Student: How does an antibody grip a surface that mixes acidic side chains, arginines and greasy aromatic rings?

Tutor: It has to match charge and shape together, and repay the cost of stripping water from any polar group it buries. That is the problem posed by this Streptomyces protein, which contains an Activator of Hsp90 ATPase homologue 1/2-like C-terminal domain. Every structure and outcome here is computed, and none comes from measurement.

Student: The target sequence is: MTDSLPQQPVQGALGRAADGRWSLSLDRELDHPVEEVWAAITEAGQIPRWAPFVPDRDLDAPGPVELPESPGQEQAPRGEVRTVQPPRLLVFTWDEDELRFELTPTGGGTLLRFVHTFADRPQAPGYAAGWHLCLAALTGVLAGLDLPRAVGEEARAHGWEPLHAEYTGLFGEG

The starting antibody Fv, our first reference, is: VH: EVQLVESGGGLVQPGGSLRLSCAASGYRSFLKNLNWVRQAPGKGLEWMGWIGRYFGSIIYADSVKGRFTFSLDTSKSTAYLQMNSLRAEDTAVYYCARFSSREDDHYWGQGTLVTVSS VL: DIQMTQSPSSLSASVGDRVTITCKASQNVEDFLAWYQQKPGKAPKALIYSASNRESGVPYRFSGSGSGTDFTLTISSLQPEDFATYYCQQLYSPPLTFGQGTKVEIK

The predicted pose of the binder on its target:
Amino acid sequence: MTDSLPQQPVQGALGRAADGRWSLSLDRELDHPVEEVWAAITEAGQIPRWAPFVPDRDLDAPGPVELPESPGQEQAPRGEVRTVQPPRLLVFTWDEDELRFELTPTGGGTLLRFVHTFADRPQAPGYAAGWHLCLAALTGVLAGLDLPRAVGEEARAHGWEPLHAEYTGLFGEG
Amino acid sequence: EVQLVESGGGLVQPGGSLRLSCAASGYRSFLKNLNWVRQAPGKGLEWMGWIGRYFGSIIYADSVKGRFTFSLDTSKSTAYLQMNSLRAEDTAVYYCARFSSREDDHYWGQGTLVTVSS
Amino acid sequence: DIQMTQSPSSLSASVGDRVTITCKASQNVEDFLAWYQQKPGKAPKALIYSASNRESGVPYRFSGSGSGTDFTLTISSLQPEDFATYYCQQLYSPPLTFGQGTKVEIK
Repeated sequence: MTDSLPQQPVQGALGRAADGRWSLSLDRELDHPVEEVWAAITEAGQIPRWAPFVPDRDLDAPGPVELPESPGQEQAPRGEVRTVQPPRLLVFTWDEDELRFELTPTGGGTLLRFVHTFADRPQAPGYAAGWHLCLAALTGVLAGLDLPRAVGEEARAHGWEPLHAEYTGLFGEG
Repeated sequence: EVQLVESGGGLVQPGGSLRLSCAASGYRSFLKNLNWVRQAPGKGLEWMGWIGRYFGSIIYADSVKGRFTFSLDTSKSTAYLQMNSLRAEDTAVYYCARFSSREDDHYWGQGTLVTVSS
Repeated sequence: DIQMTQSPSSLSASVGDRVTITCKASQNVEDFLAWYQQKPGKAPKALIYSASNRESGVPYRFSGSGSGTDFTLTISSLQPEDFATYYCQQLYSPPLTFGQGTKVEIK
């Protein structure tokens, strides 16, 4: 049995974006300098260790990017890096969805605010469960842990289904 | 143009197994999620669950949980429905479908008939 | 689970008639409701999304209304090609349940 990812509280919010889409936000306090967190979320060599895609380049400049789930995937998701304001703000698209990472220094640490904007409300608890696991993996990457990737099929082994149920309750006033 | 094509239906005896395929084409990337829906002869539509492209997210309807398994092969743009321990009441046309709150993002396959009888 | 109850289960109507089909949800589903048309031997076809928005290419005689728990599909002047079975579906929370269907038959 492999070790579990670092545990994270079930916390998040579901709201409406200005264009009528849904916004899922997850906040994380990270015990690492903003520059380290910035590198982890922008470098193509680090992103696959925690995120559900393998970018074809660093996310350090505006413009197109391929976001395959694994190297060599045909018809991979595409994105567009919209905003890069090191070390504080990264915004890029993931097919028709938008992903936003806001970093705020907190005296030797970092507050990460993650926002995923998407169209279909029934997906919200699943996205929350998935990003919960990804952000837990990010914490492990920053701490230098060598954890198994908790995305795709592996997410279920790391507790995706119970998390889905908890986020369903959280978003449905349940 | 986006197309969903089911295959693999046929005649099977009670207690048997059958694997259905849903091939997706015409989409720039594989669909974010894929739903399975069945319709028994002369009956209405029954949602069976979905499988999400991202995070391995899978939700089963209670009626099929434990006996049916969804999977994806994104390299082939194909979803699979593995049906085990089949019963006569599983006789139905099986559809794969994409549902969305957005225009132009609703797609249904043509359906494939599964008949379970001795 | 959210139950979706359609009324009536069937109806007979003539070309030119105004037809009204209702769908009631057991819980608030906001406007996350779709309507489908299904002809014999064919897959369902989407008509309405988000309770009241017509899909591209759907004739203007089809309209949807309602929110929360009570929804209506209206066909303002029935045409020969509209004789079919109609289903509602909630898209608020899994299981993404369908109504039992309403068969519209020629009188």

Tutor: Numbering is sequential along each chain. Binder residues carry HC or LC, for heavy or light chain, and all others belong to the target.

Student: Assume HC p.Lys32Arg and p.Phe99Leu are introduced. Is binding predicted to drop?

Tutor: No, it's predicted to stay level, so the reference stands. In CDR-H1, HC Lys32 pairs with Glu96 and Asp97, whereas the arginine pairs with Glu69. HC Phe99, in CDR-H3, only grazes Asp120, and the leucine makes no lasting contact. Nearby gains and losses may simply cancel.

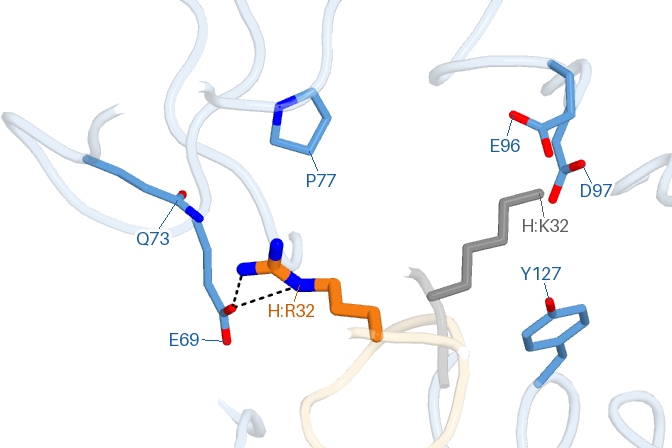
HC p.Lys32Arg near Glu69, Glu96 and Asp97, with the old side chain gray, the new one orange and target residues blue. These views use one predicted model apiece and draw its polar contacts as dashes; only those that persist from model to model count as bonds in the text.

Student: Is complex formation favoured or disfavoured by LC p.Tyr92Gln with p.Leu96Gly?

Tutor: Disfavoured, in the prediction. In CDR-L3, LC Tyr92 rests against Arg121 and LC Leu96 against Pro122. Glutamine merely brushes Pro122, glycine reaches nothing, and HC Trp50 and LC Phe32 each lose a contact too. This patch probably needs nonpolar bulk.

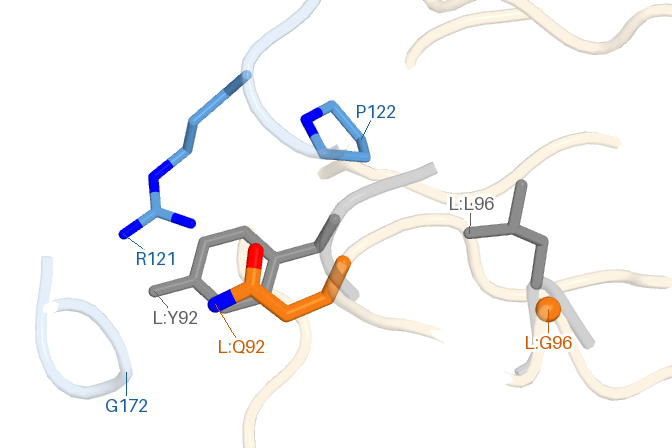
LC p.Tyr92Gln and p.Leu96Gly beside Arg121 and Pro122.

Student: Are HC p.Arg28Glu, p.Phe55His and p.Ile58Glu, with LC p.Phe32Trp, an upgrade?

Tutor: No, they're a large predicted downgrade, with no reliable placement on the target. In the reference, HC Arg28 pairs with Asp95, HC Phe55 nestles among Pro52, Tyr127, Gly130, Trp131 and Cys134, HC Ile58 meets Arg156, and LC Phe32 covers Trp22 and Arg121. A reversed charge or a polar ring in that greasy pocket could hurt, but no swap can be singled out.

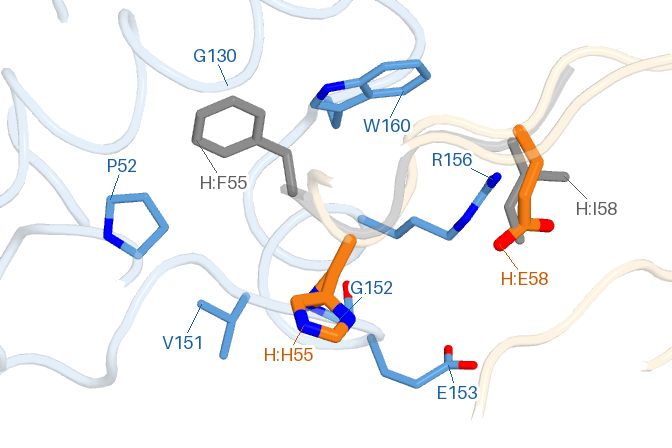
HC p.Phe55His and p.Ile58Glu with Pro52, Gly130, Arg156 and Trp160.

Student: Which better describes HC p.Gly52Asn, a stronger binder than the reference or a weaker one?

Tutor: A stronger one, as modelled, and it becomes the reference. The CDR-H2 glycine has no stable contact, while asparagine hydrogen-bonds to Gln123 and Tyr127. Its short amide can both donate and accept, which apparently outweighs a lost backbone bond between HC Gly56 and Gly152.

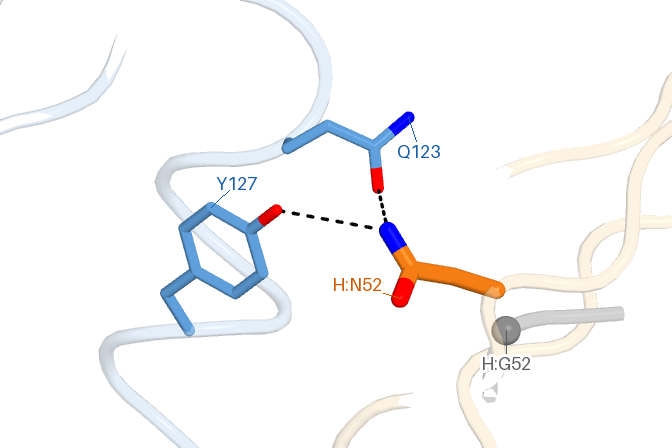
HC p.Gly52Asn beside Gln123 and Tyr127.

Student: Suppose we add HC p.Ser29Thr, p.Phe30Gly, p.Lys32Arg and p.His106Asn. Does predicted binding drop?

Tutor: Yes, it drops, and we keep the reference. HC Arg32 preserves the lysine's salt bridges to Glu96 and Asp97, though not its packing on Glu96. HC position 29 shifts a faint touch from Asp95 to Glu96, and HC positions 30 and 106 make no firm contact either way. These small changes don't really explain the loss.

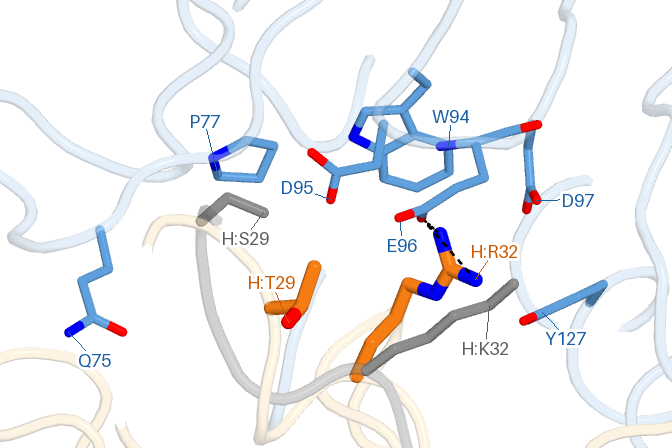
HC p.Lys32Arg and p.Ser29Thr near Asp95, Glu96 and Asp97.

Student: Does HC p.Trp50Pro favour or disfavour the complex?

Tutor: It's predicted to disfavour it strongly. HC Trp50, at the base of CDR-H2, lays its broad ring against Pro122 and Gln123, and proline reaches neither. Lacking a backbone NH, proline may also disturb the strand supporting the loop.

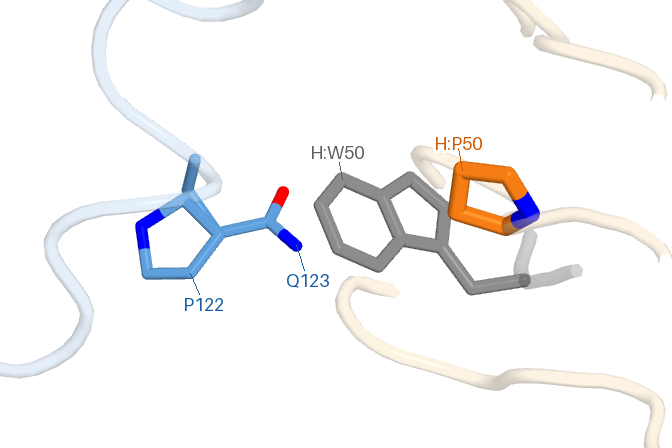
HC p.Trp50Pro opposite Pro122 and Gln123.

Student: Is HC p.Ser29Asn with LC p.Leu91Gln an upgrade?

Tutor: No, the prediction is a sideways move, so neither is kept. HC Asn29 packs against Asp95 and hydrogen-bonds to it, where serine only grazes it. LC position 91 skims Pro122 before and after. The new bond may do little more than replace one to water.

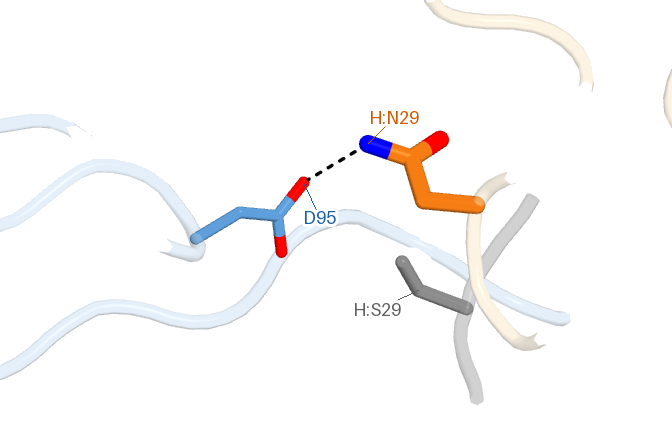
HC p.Ser29Asn beside Asp95, with the old binder laid onto the new pose.

Student: Does HC p.Phe55Tyr with p.Ser57Leu make a stronger or a weaker binder?

Tutor: A much weaker one, by prediction. HC Tyr55 gains a hydrogen bond to Trp131 but gives up the phenylalanine's contacts with Pro52, Trp94 and Cys134, and HC Asn52 loses its bond to Tyr127. HC Leu57 keeps the serine's Trp160 contact and adds Gly126. I suspect the hydroxyl fits this nonpolar pocket badly, though the leucine can't be cleared.

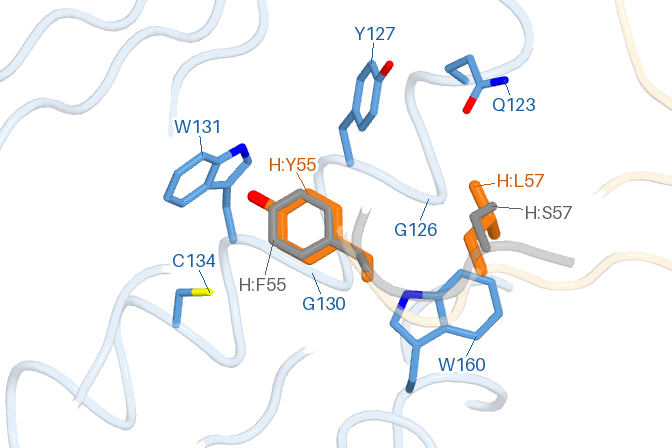
HC p.Phe55Tyr and p.Ser57Leu among Tyr127, Trp131, Cys134 and Trp160.

Student: Assume HC p.Ser29Arg and p.Asn52Arg go in. Is binding expected to fall?

Tutor: Yes, it's expected to fall sharply, and no trustworthy pose emerges. HC Ser29 has only a light touch on Asp95 to lose, but HC Asn52 bonds to Gln123 and Tyr127. A long, charged arginine plausibly overfills the amide's space, although the two swaps aren't separated.

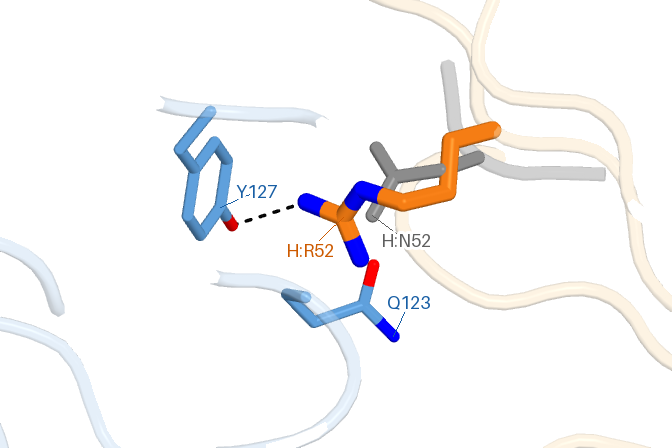
HC p.Asn52Arg with Gln123 and Tyr127.

Student: Is complex formation favoured or disfavoured by LC p.Phe32Glu with p.Tyr92Trp?

Tutor: Favoured, according to the model, and this design is the new reference. In CDR-L1, glutamate keeps the phenylalanine's contact with Trp22, hydrogen-bonds to it, and trades packing on Arg121 for a salt bridge with Arg16. LC Asp31 now pairs with Arg16 too. LC Trp92 covers Trp22 as well as the tyrosine's partner Arg121, to which its backbone bonds. Matched charge and a wider ring may both contribute.

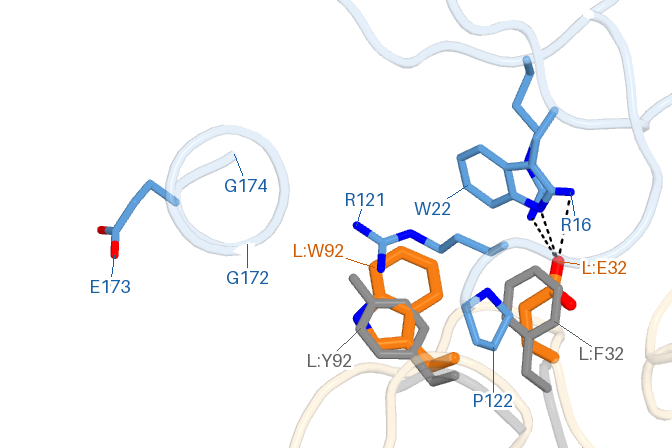
LC p.Tyr92Trp and p.Phe32Glu facing Arg16, Trp22 and Arg121.

Student: Are HC p.Phe30Gly, p.Tyr54Lys, p.Gly56Ser and p.Ser57Met an upgrade?

Tutor: Yes, a predicted upgrade, and all four pass into the reference. HC Tyr54 lies on Trp94 and hydrogen-bonds to Asp95. Lysine keeps Trp94, adds Tyr127, and forms salt bridges with Asp95, Glu96 and Asp97, while HC Lys32 lets go of Asp97. A greasy stem with a positive tip seems well suited to rings beside acids. HC Met57 extends the serine's Trp160 contact to Gly126 and Tyr127, HC Ser56 retains the backbone bond to Arg156, and HC Gly30 just brushes Gln75. The credit belongs to the group.

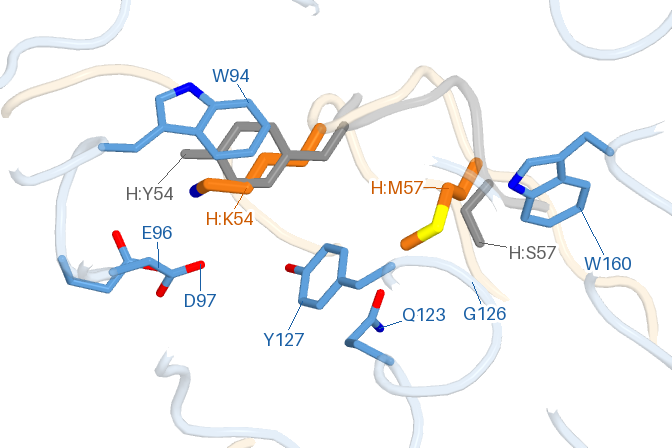
HC p.Tyr54Lys and p.Ser57Met with Trp94, Glu96, Asp97, Tyr127 and Trp160.

Student: Which describes LC p.Leu96His, stronger or weaker?

Tutor: Weaker, in the computed comparison, so leucine stays. Both side chains sit against Pro122, and heavy-chain contacts around Gln75 and Asp95 rearrange with gains and losses. The contacts give no clear cause, but a polar imidazole may suit proline's hydrocarbon ring less well.

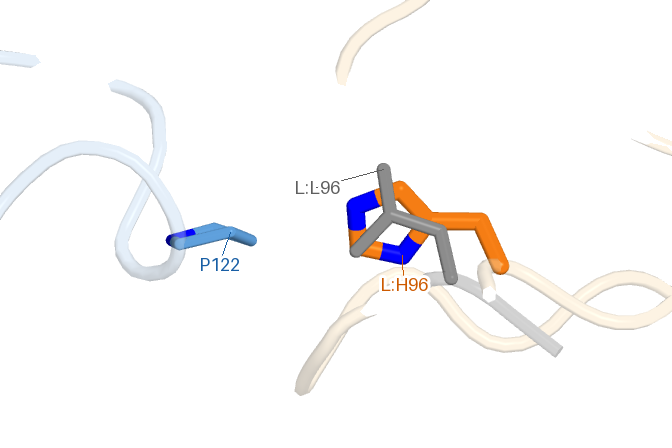
LC p.Leu96His beside Pro122.

Student: Assume HC p.Ser29Thr and p.Met57Ser are introduced. Is binding predicted to drop?

Tutor: No, it's predicted to hold, and the reference is unchanged. HC Thr29 exchanges the serine's hydrogen bond with Asp95 for several faint touches. HC Ser57 keeps Trp160 but loses Gly126 and Tyr127. The methionine's reach therefore looks dispensable, unless new packing by HC Arg28 and HC Asn52 compensates.

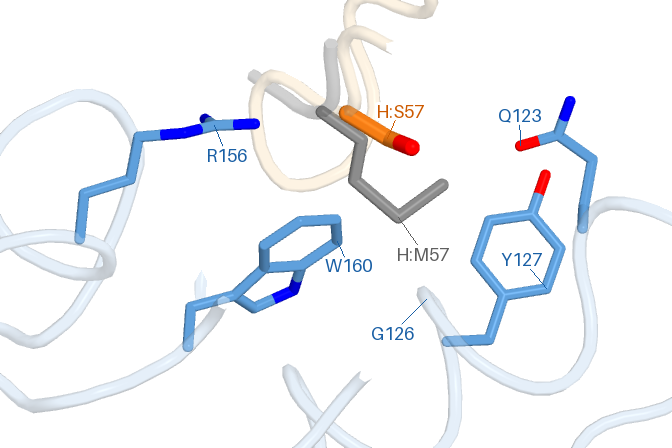
HC p.Met57Ser near Gly126, Tyr127 and Trp160.

Student: Do HC p.Ser29Thr, p.Phe99Met, p.Arg102Tyr and p.Glu103Thr favour or disfavour the complex?

Tutor: Neither, as predicted, so they aren't adopted. In CDR-H3, HC Arg102 lies on Trp22 and Ala119, close to the like-charged Arg16. Tyrosine removes that repulsion and trades Trp22 for Gly20, Arg21 and a bond to the Asp19 backbone. HC Thr103 loses the glutamate's Ala119 contact, HC Thr29 moves from Asp95 to Ala76 and Pro77, and HC position 99 still only grazes Asp120. The exchanges seem to balance.

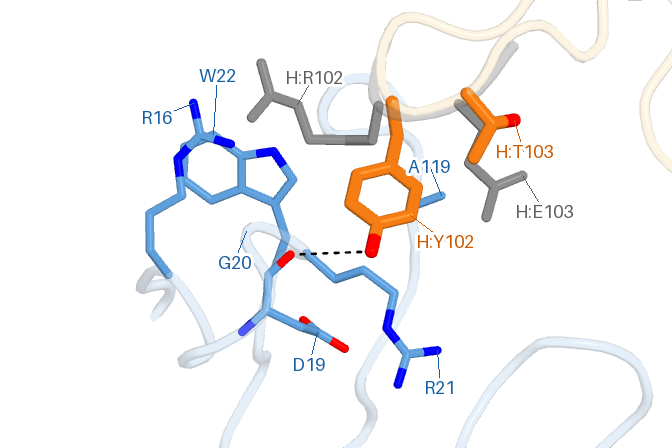
HC p.Arg102Tyr and p.Glu103Thr near Arg16, Asp19, Trp22 and Ala119.

Student: Is HC p.Gly30Glu an upgrade?

Tutor: No, it's modelled as a sideways move, and glycine stays. Either residue only skims Gln75, so the acid finds no partner. The Asp95 bond of HC Ser29 and the Trp22 contact of HC Arg102 disappear at no evident cost.

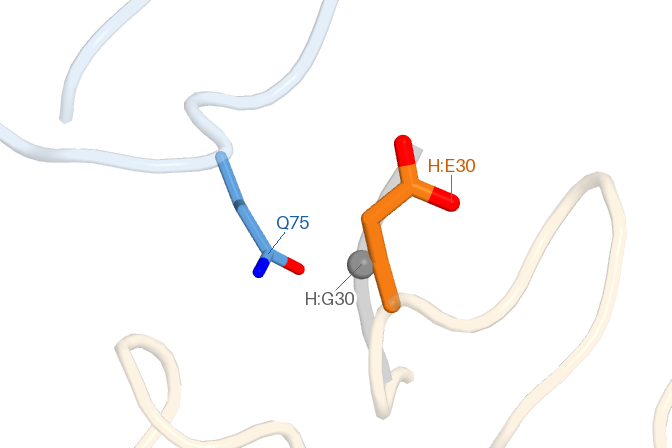
HC p.Gly30Glu near Gln75.

Student: Is HC p.Trp50Tyr with p.Phe99Leu a stronger binder or a weaker one?

Tutor: Neither, it's predicted to bind equivalently, and the reference remains. HC Tyr50 still leans on Gln123 and replaces packing against Pro122 with a hydrogen bond to its backbone. HC position 99 stays marginal beside Asp120. Given the proline result, HC position 50 seems to want an aromatic ring, with some freedom over which.

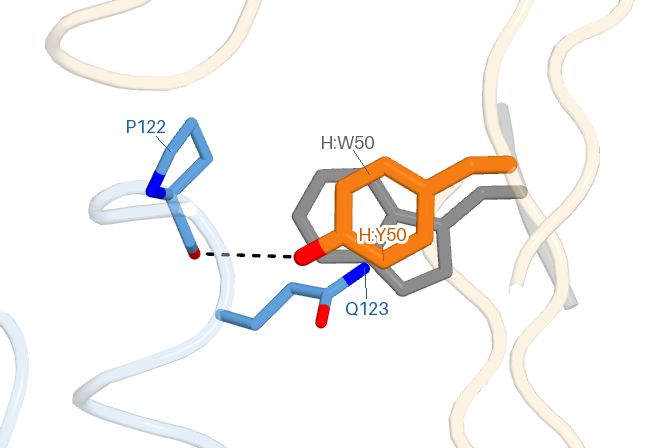
HC p.Trp50Tyr beside Pro122 and Gln123.

Student: Suppose HC p.Asn33Gln and p.Arg53Ser go in. Does predicted binding drop?

Tutor: No, it stays level, and we retain the reference. Either amide at HC position 33 bonds to Gln123. HC Ser53 loses the arginine's contacts with Glu69, Gln75 and Pro77, while salt bridges vanish from HC Lys54 to Glu96 and Asp97, and from HC Arg98 to Asp120. One new backbone bond, from HC Ser101 to Asp120, hardly explains the tie. Perhaps these charge pairs are individually worth little.

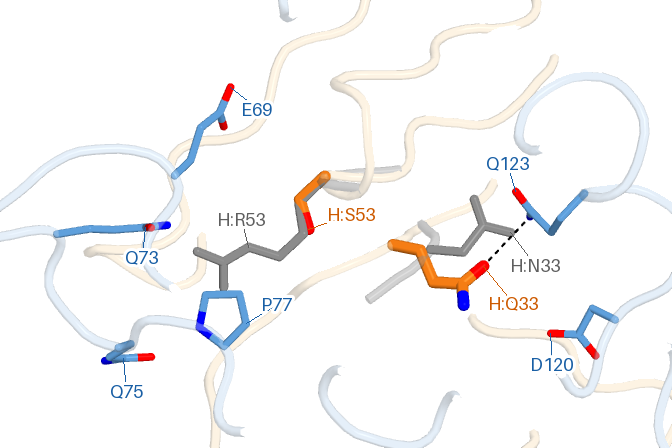
HC p.Arg53Ser and p.Asn33Gln with Glu69, Gln75, Pro77 and Gln123.

Student: Which design comes out best overall?

Tutor: The one carrying HC p.Phe30Gly, p.Gly52Asn, p.Tyr54Lys, p.Gly56Ser and p.Ser57Met with LC p.Phe32Glu and p.Tyr92Trp. It is predicted to bind far better than the start, with a confidently modelled interface.

Its sequence is: VH: EVQLVESGGGLVQPGGSLRLSCAASGYRSGLKNLNWVRQAPGKGLEWMGWINRKFSMIIYADSVKGRFTFSLDTSKSTAYLQMNSLRAEDTAVYYCARFSSREDDHYWGQGTLVTVSS VL: DIQMTQSPSSLSASVGDRVTITCKASQNVEDELAWYQQKPGKAPKALIYSASNRESGVPYRFSGSGSGTDFTLTISSLQPEDFATYYCQQLWSPPLTFGQGTKVEIK

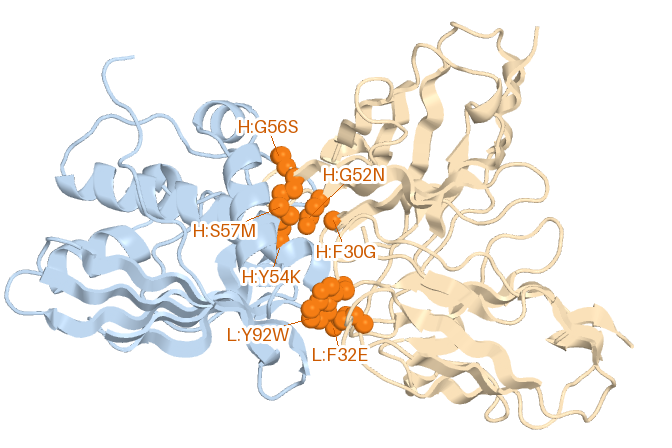
The whole final complex, with the target pale blue, the binder pale orange and side chains that differ from the start as orange spheres.

Student: So what does this target want from a binder?

Tutor: The predictions favour an interface carried by CDR-H2: an aromatic at HC 50 against Pro122 and Gln123, a short amide at HC 52 for Gln123 and Tyr127, and phenylalanine at HC 55 in the pocket around Trp131. Leucine at LC 96 suits Pro122. On evidence from grouped swaps, they also favour lysine at HC 54 toward Asp95 through Asp97, an acid at LC 32 for Arg16, and a large ring at LC 92 over Trp22 and Arg121. HC 29, 30, 53, 57 and 99 appear more forgiving.

They argue against proline at HC 50 and histidine at LC 96 and, less directly, against arginine at HC 52, polar rings at HC 55, and stripping bulk from LC 92 and 96.